Side-chain requirements of a nanobody against a probable 2-phosphosulfolactate phosphatase

A tryptophan on a helix, flanked by lysines and glutamates, is the most distinctive residue of the site considered here. It belongs to the target, a probable 2-phosphosulfolactate phosphatase from bacteria, and offers a nanobody a broad aromatic surface in charged surroundings.

Target sequence: MNIDLYLLPDLYDADNSKEYGVIIDLLRNSTMITKLFENGIYELVPISSVSSISKFKEFIKFGERNSIKIKGFDYGNSPYEIKDLDFSRKKGVIYSTNGTRAIIRIGQYIPNLIIASMRNMESVVKHIKKIGADISIVLSGQNNLIALEDVYCGGFLMDSLLEEKLDITMNDSAYLSLISYRAVKHSLKNAVRKTEHGKELIWKGFEKDIDMALEKNVTDLIPLYHAGIIHSIRHV

Starting nanobody sequence: QVQLQESGGGLVQAGGSLRLSCAASGNVFSIFIMGWYRQAPGKEREFVAGITSRGILYADSVKGRFTISRDNAKNTVYLQMNSLKPEDTAVYYCAALLWFSVDMYWGQGTQVTVSS

Predicted starting complex, target first:
Amino acid sequence: MNIDLYLLPDLYDADNSKEYGVIIDLLRNSTMITKLFENGIYELVPISSVSSISKFKEFIKFGERNSIKIKGFDYGNSPYEIKDLDFSRKKGVIYSTNGTRAIIRIGQYIPNLIIASMRNMESVVKHIKKIGADISIVLSGQNNLIALEDVYCGGFLMDSLLEEKLDITMNDSAYLSLISYRAVKHSLKNAVRKTEHGKELIWKGFEKDIDMALEKNVTDLIPLYHAGIIHSIRHV
Amino acid sequence: QVQLQESGGGLVQAGGSLRLSCAASGNVFSIFIMGWYRQAPGKEREFVAGITSRGILYADSVKGRFTISRDNAKNTVYLQMNSLKPEDTAVYYCAALLWFSVDMYWGQGTQVTVSS
Repeated sequence: MNIDLYLLPDLYDADNSKEYGVIIDLLRNSTMITKLFENGIYELVPISSVSSISKFKEFIKFGERNSIKIKGFDYGNSPYEIKDLDFSRKKGVIYSTNGTRAIIRIGQYIPNLIIASMRNMESVVKHIKKIGADISIVLSGQNNLIALEDVYCGGFLMDSLLEEKLDITMNDSAYLSLISYRAVKHSLKNAVRKTEHGKELIWKGFEKDIDMALEKNVTDLIPLYHAGIIHSIRHV
Repeated sequence: QVQLQESGGGLVQAGGSLRLSCAASGNVFSIFIMGWYRQAPGKEREFVAGITSRGILYADSVKGRFTISRDNAKNTVYLQMNSLKPEDTAVYYCAALLWFSVDMYWGQGTQVTVSS
């Protein structure tokens, strides 16, 4: 199994088409999407432009700019703020500055995108093992700069895959993510809080979202993007 | 360690303007974010504005009315508060996050009172 990791969406090689990929945006988009499905959301549509919201008048609207809820949306992208809400059988639309753009951009080249976070990592790893095909991992970043928390989460994915006794080949970006995670895995909370994005979330009062993003293996749900829509699957 | 000292608080009529200053001393090169929080009576302390090397952060409630700026030579951050409302009445705290710490550093606070 060959695994290529891309540190940013703009680094993705369009000539390297694969059937399956993994999107990581740890703070907060991947974590938020995972939590929405844990809370029972049926369908989630990612959008890359706020102007598209008018098409979704009966959908629950999740969106942030600079970490803050967009005026006129129902919720921001804080998993902590929605943690006790029930979205059973509801449809949602989600916008984020970086994460939903990464999903939509990479979805033009890879038909099946697994949304990974620390919350669902064990199930994601088992599902990748069942697929048995080569995988592209794409880290979303922040404003086309590397997000170190995404590197740590990509490293957690790589470390967990190696524990599954898979014969894995990887590129240098995947290896960088692996060694970066291994260097901080016993102090991961402090490492993520010290990232640029972690500090900005703390400054804006969203520190509890970091705590939720660092809860490992708390759900078996796997959000899967296909043909413009995210639905969850379970790995059993 | 950093030390933060606010100044420029006071009483102002609604619609008026006020400028706060915060001087940083000590290990000032370690500052990643510097800016302002506020606490109204009986409420929790809330984010107002922050300045980093990569940009400026504003709370929605003050965006378009407040401007944060920095004088690097003086290690001083300013908050220009325009179109003040009675709901802006609070103790304003200068705050900093350092590059290699998760701890928030606080000034003593300065009272801003906006009369109707």

Residues are numbered sequentially along each chain, without an antibody numbering scheme. In the starting model, target Trp203 is surrounded by the binder's Ile33 in CDR1, Tyr37 and Phe47 in the framework, and Ala95, Leu97 and Met104 in CDR3. The binder's loops also reach the neighbouring target residues Glu196, Lys199, Glu200 and Lys204. However plausible they seem, all structures and binding effects described here are computed rather than measured. Each mutant carries one mutation in the binder and is compared with the template, meaning the best design up to that point.

(1) L57F, in CDR2, is predicted to be advantageous. Binder Leu57 rests against target Lys204, whereas the phenylalanine lies against both Lys204 and Glu200. Although these target residues end in charges, their methylene groups provide nonpolar surface, and a flat ring probably covers it better than a branched leucine does. Binder Arg54 meanwhile loses its packing against target Glu196. This mutant becomes the template.

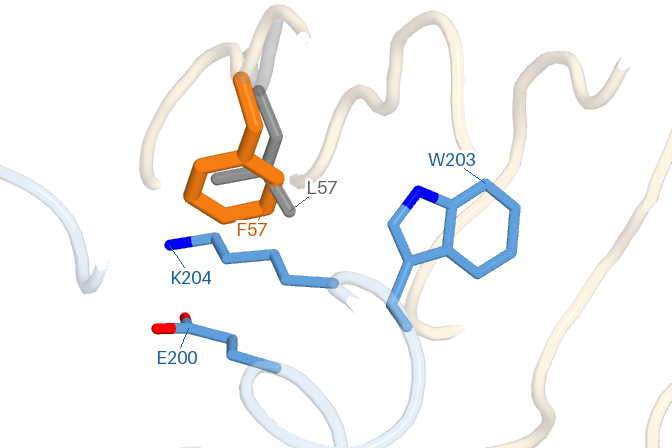
The L57F mutation with target Glu200, Trp203 and Lys204, showing the old side chain in gray, the new one in orange and the target's residues in blue. Here and below, any dashes link polar atoms that lie close in one sampled model; only those that persist from model to model count as bonds in the text.

(2) The CDR1 mutation F32L is predicted to be damaging. In the template, binder Phe32 spans target Glu196, Lys199 and Glu200, but the smaller leucine no longer reaches Glu200. Binder Trp99 also loses contact with Glu196. Backbone hydrogen bonds appear from binder Leu98 and Ser101 to target Lys199, yet they seem not to make up for the reduced packing. Phe32 is retained.

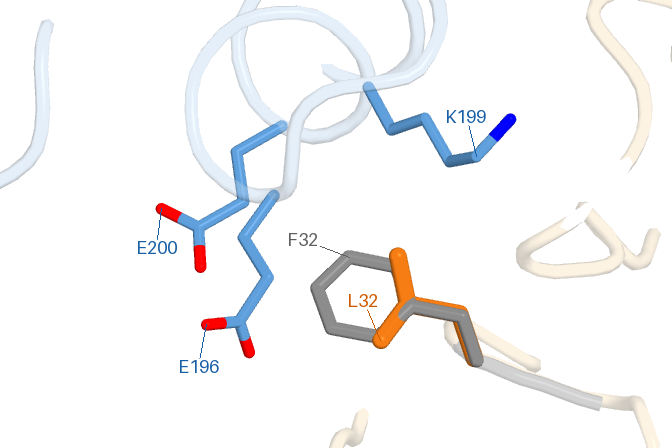
F32L shown with target Glu196, Lys199 and Glu200.

(3) F100L, in CDR3, is predicted to be tolerated, with no appreciable change. Binder Phe100 only grazes target Lys194 and Lys199, and leucine keeps a marginal contact with Lys194, so the ring probably contributes little. A backbone hydrogen bond between binder Ala49 and target Trp203 appears without evident benefit, and the template stays as it is.

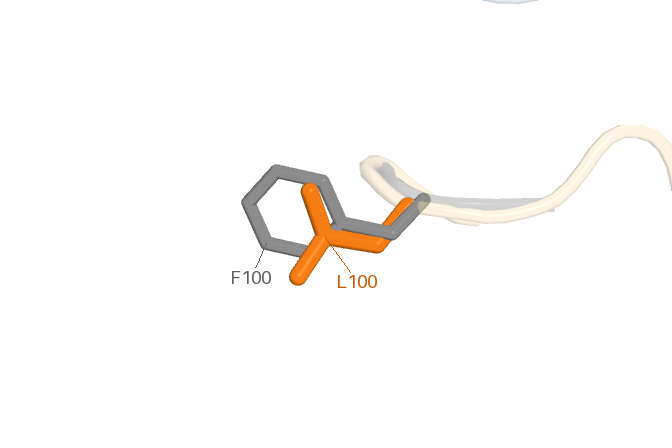
Close-up of F100L, with no target residue near enough to be drawn.

(4) For W99Y, also in CDR3, the prediction is neutral. Binder Trp99 lies against target Glu196 and makes a backbone hydrogen bond to Lys199. Tyrosine preserves the bond but gives up the packing, while the link from binder Ala49 to target Trp203 appears again. The contact between the indole and the glutamate therefore seems to be worth little. The mutation is not kept.

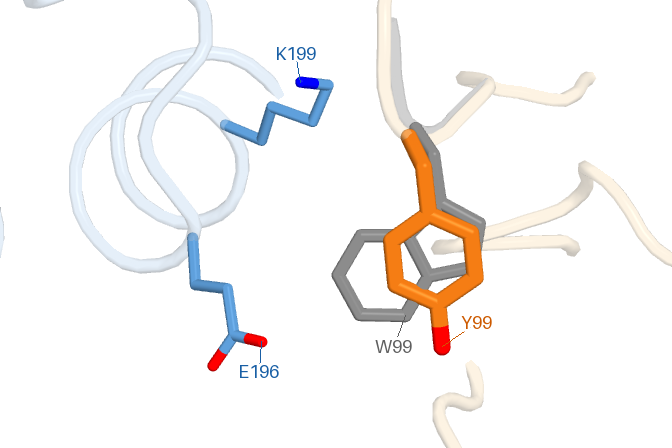
W99Y alongside target Glu196 and Lys199.

(5) The adjacent mutation L98V is predicted to be tolerated, without gain. Leucine and valine both merely brush target Lys199, so shortening this CDR3 side chain presumably removes little useful surface. Binder Arg54 recovers its packing against target Glu196, to no clear effect, and the template keeps Leu98.

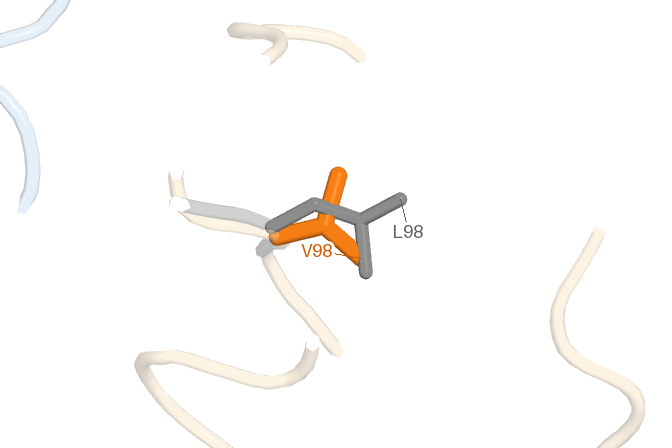
The L98V mutation, with no target residue within drawing distance.

(6) An advantageous effect is predicted for L97F in CDR3. Binder Leu97 contacts target Lys199 and Trp203, and phenylalanine extends this to Ile202, a nonpolar partner well suited to a ring. The rest of the loop adjusts as well: binder Leu98 and Ser101 gain backbone hydrogen bonds to target Lys199, and binder Val102 moves from target Arg193 to Asn190. The benefit could come from the added packing, from the way the loop settles, or from both. Phe97 joins Phe57 in the template.

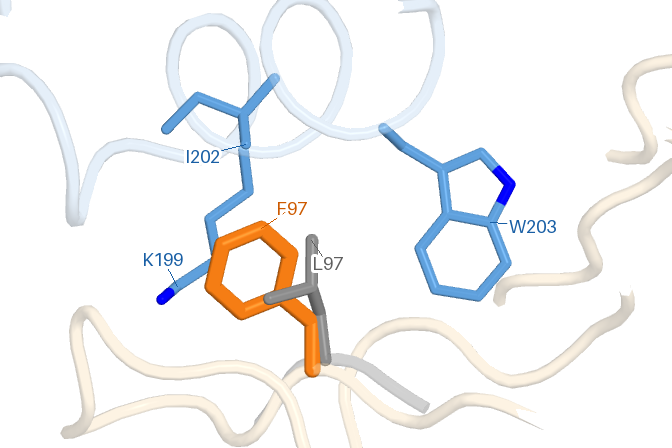
L97F with target Lys199, Ile202 and Trp203.

(7) M34L, in CDR1, is predicted to make no real difference. Both methionine and leucine have only a glancing contact with target Trp203. One hydrophobic residue replaces another of similar size and the interface is unaltered, which is consistent with the outcome. Met34 remains.

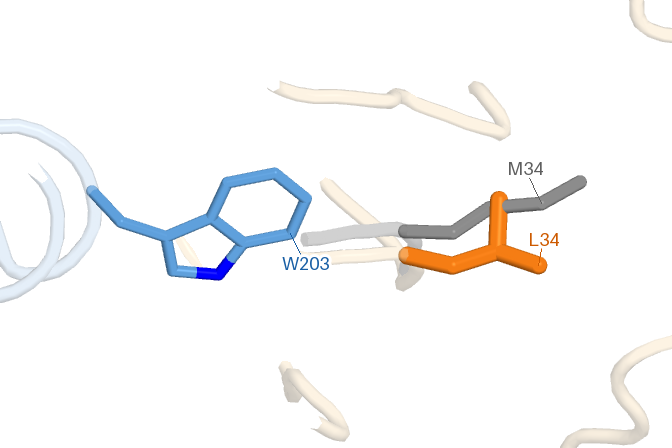
M34L in relation to target Trp203.

(8) The CDR3 mutation S101N is predicted to be tolerated and leaves the design level with the template. Binder Ser101 forms a backbone hydrogen bond to target Lys199, and asparagine does the same. A main-chain interaction need not depend on the side chain, which may explain why these small polar residues are interchangeable here. Serine is retained.

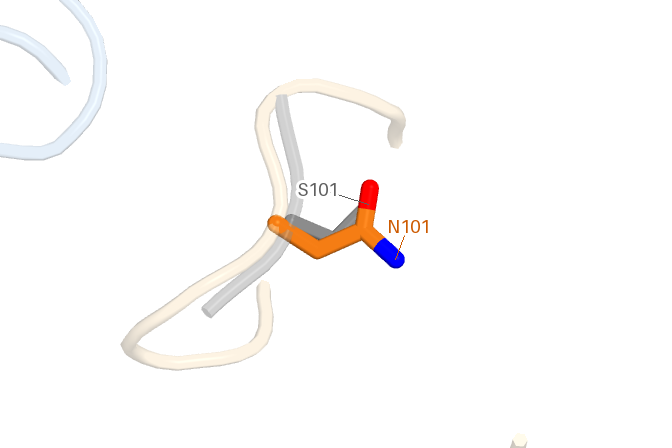
Close-up of S101N, where no target residue lies close enough to be shown.

(9) In CDR2, R54H is predicted to be neutral. Binder Arg54 forms a salt bridge with target Glu196, and the shorter, mostly uncharged histidine replaces it with a hydrogen bond. A full positive charge thus appears unnecessary at this position. The template is unchanged.

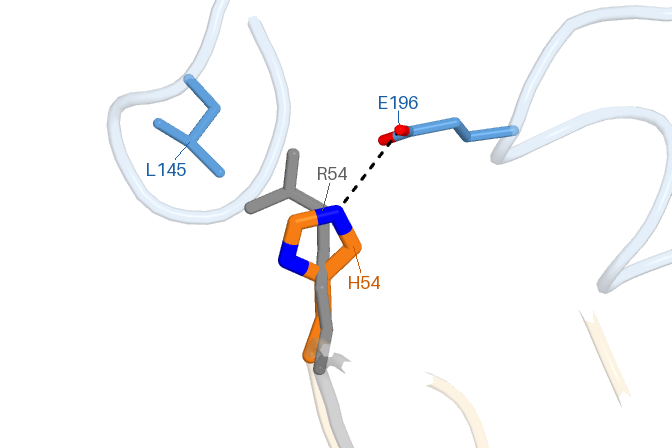
R54H shown with target Leu145 and Glu196.

(10) Little change is predicted for A96G, near the start of CDR3. Binder Ala96 scarcely reaches target Trp203, and the same is true of glycine. Removing the methyl group allows the backbone more freedom, but it seems to cost the interface nothing of importance. Ala96 stays in the template.

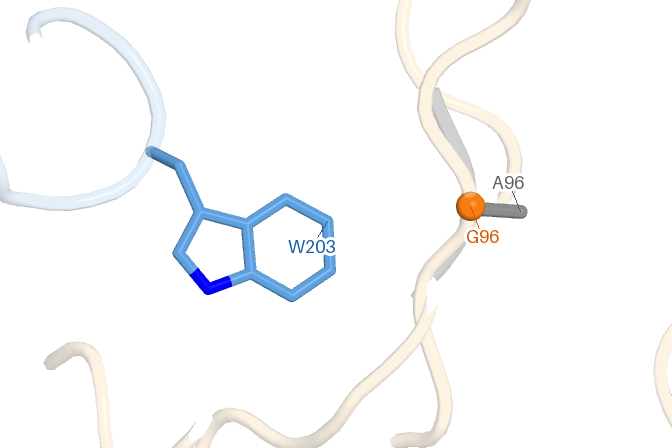
The A96G mutation and target Trp203.

(11) R54K is predicted to be tolerated, with neither gain nor loss. Lysine preserves the salt bridge from this CDR2 position to target Glu196 and adds packing against Leu145, in a target loop. Both basic residues carry their charge on a long, flexible chain, and the extra nonpolar contact is apparently too minor to distinguish them. The mutation is not carried forward.

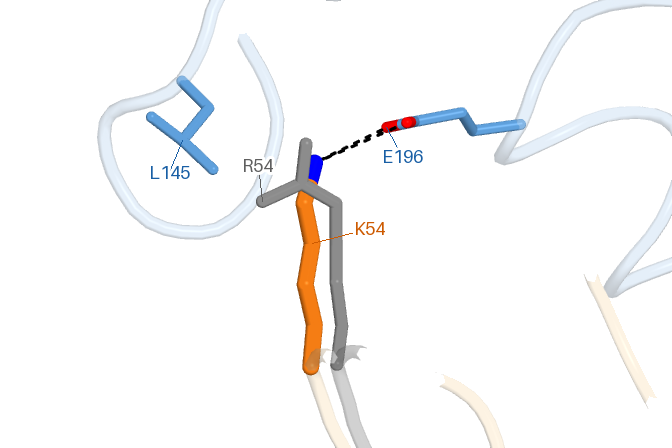
R54K beside target Leu145 and Glu196.

(12) The CDR3 truncation F97A is predicted to be tolerated, faring about as well as the template. Where binder Phe97 touches target Lys199, Ile202 and Trp203, alanine reaches only Trp203, although binder Phe32 regains contact with target Glu200. This qualifies the reading of L97F: if covering Ile202 were the whole explanation, alanine should give up the advantage. The contacts do not explain why phenylalanine surpasses leucine yet only matches alanine. The template keeps Phe97.

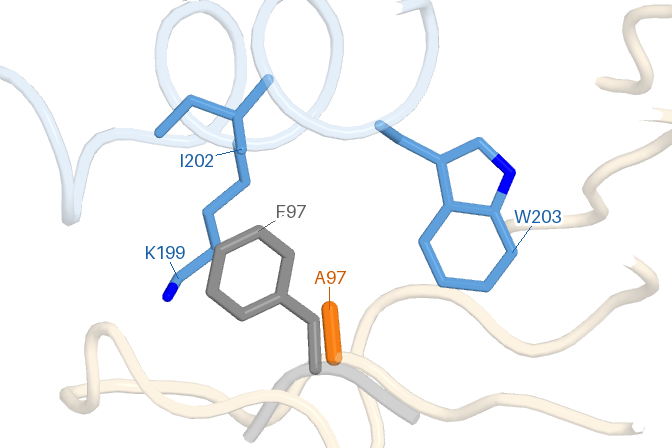
F97A with target Lys199, Ile202 and Trp203.

(13) R54G is predicted to have essentially no effect. The salt bridge from binder Arg54 to target Glu196 disappears, and glycine makes no persistent contact with the target. Together with the histidine and lysine mutants, this suggests that the side chain contributes little overall, perhaps because the attraction of the ion pair only just repays the cost of displacing water. Arg54 is nevertheless left in place.

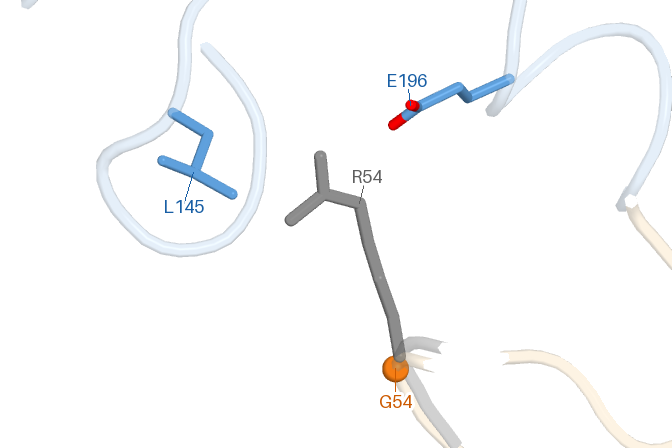
R54G in relation to target Leu145 and Glu196.

(14) G35F, at the end of CDR1, is predicted to be severely damaging. Binder Gly35 is only in faint contact with target Trp203, and with phenylalanine in its place no reliable arrangement of the complex is obtained. There are consequently no new contacts to interpret. Since binder Ile33 and Tyr37 both lie against Trp203, a reasonable inference is that the glycine between them leaves room for the indole and that a bulky ring takes this room away. Gly35 is retained.

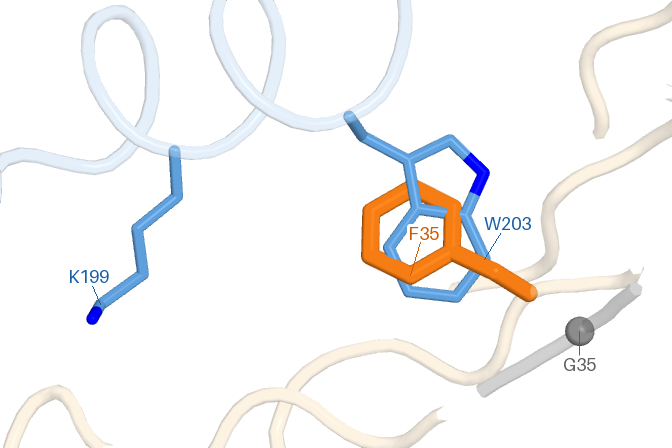
The G35F mutant superimposed on the template's pose, with target Lys199 and Trp203.

(15) A strongly damaging effect is predicted for F57R in CDR2. Binder Phe57 lies across target Glu200 and Lys204. Arginine forms a salt bridge with Glu200 and still touches Lys204, but in doing so it brings two positive charges together. Binder Ile33 also loses its contact with Glu200. The repulsion and the loss of nonpolar packing probably outweigh the new ion pair, illustrating why a charge must be judged against all its neighbours. Phe57 stays.

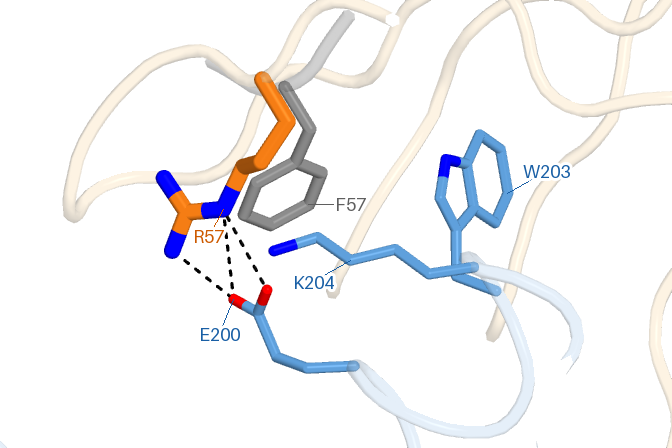
F57R shown with target Glu200, Trp203 and Lys204.

(16) W99K, in CDR3, is predicted to be advantageous. In the current template binder Trp99 simply rests against target Glu196, whereas lysine forms a salt bridge with it. Because tyrosine brings no benefit at this position, the gain more plausibly comes from the complementary charge than from removing the indole. The contacts leave open why a bridge to Glu196 should help from here while the one from binder position 54 is dispensable. Lys99 enters the template.

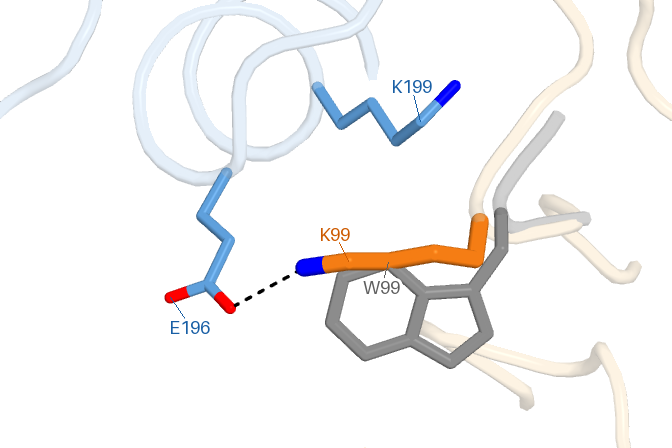
W99K alongside target Glu196 and Lys199.

The best design overall combines L57F, L97F and W99K. It is predicted to be far better than the starting nanobody, and its interface is modelled with confidence.

Final nanobody sequence: QVQLQESGGGLVQAGGSLRLSCAASGNVFSIFIMGWYRQAPGKEREFVAGITSRGIFYADSVKGRFTISRDNAKNTVYLQMNSLKPEDTAVYYCAAFLKFSVDMYWGQGTQVTVSS

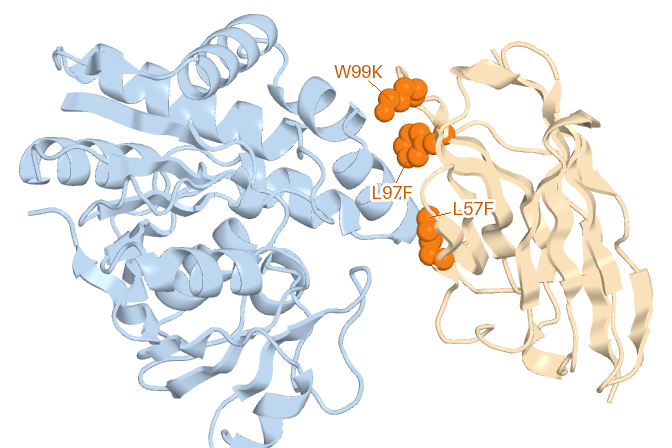
The whole final complex, with the target in pale blue, the binder in pale orange and the side chains changed by L57F, L97F and W99K as orange spheres.

Against this target, the predictions favor a binder that encloses Trp203 in aromatic and aliphatic side chains. In the final model these are binder Ile33, Tyr37, Phe47, Phe57, Ala95, Phe97 and Met104, with Tyr37 also hydrogen bonding to the tryptophan's backbone. Of these positions only 57 and 97 are tested by mutation, so the case for the others rests on their contacts. Position 57, which ends up against target Trp203 and Lys204, does best with phenylalanine among the residues tried. Position 97 prefers phenylalanine to leucine, although alanine serves about as well as the ring.

Along the charged part of the target helix, the predictions favor phenylalanine at binder position 32, lying over Glu196 and Lys199, and lysine at binder position 99, paired with Glu196. The CDR3 backbone at positions 98 and 101 holds target Lys199. Binder positions 34, 54, 96, 98, 100 and 101 accept the substitutions tried, with no predicted gain. The changes to avoid are trimming the ring at position 32 to leucine and, above all, placing a positive charge at position 57 next to target Lys204 or putting a bulky side chain in place of binder Gly35.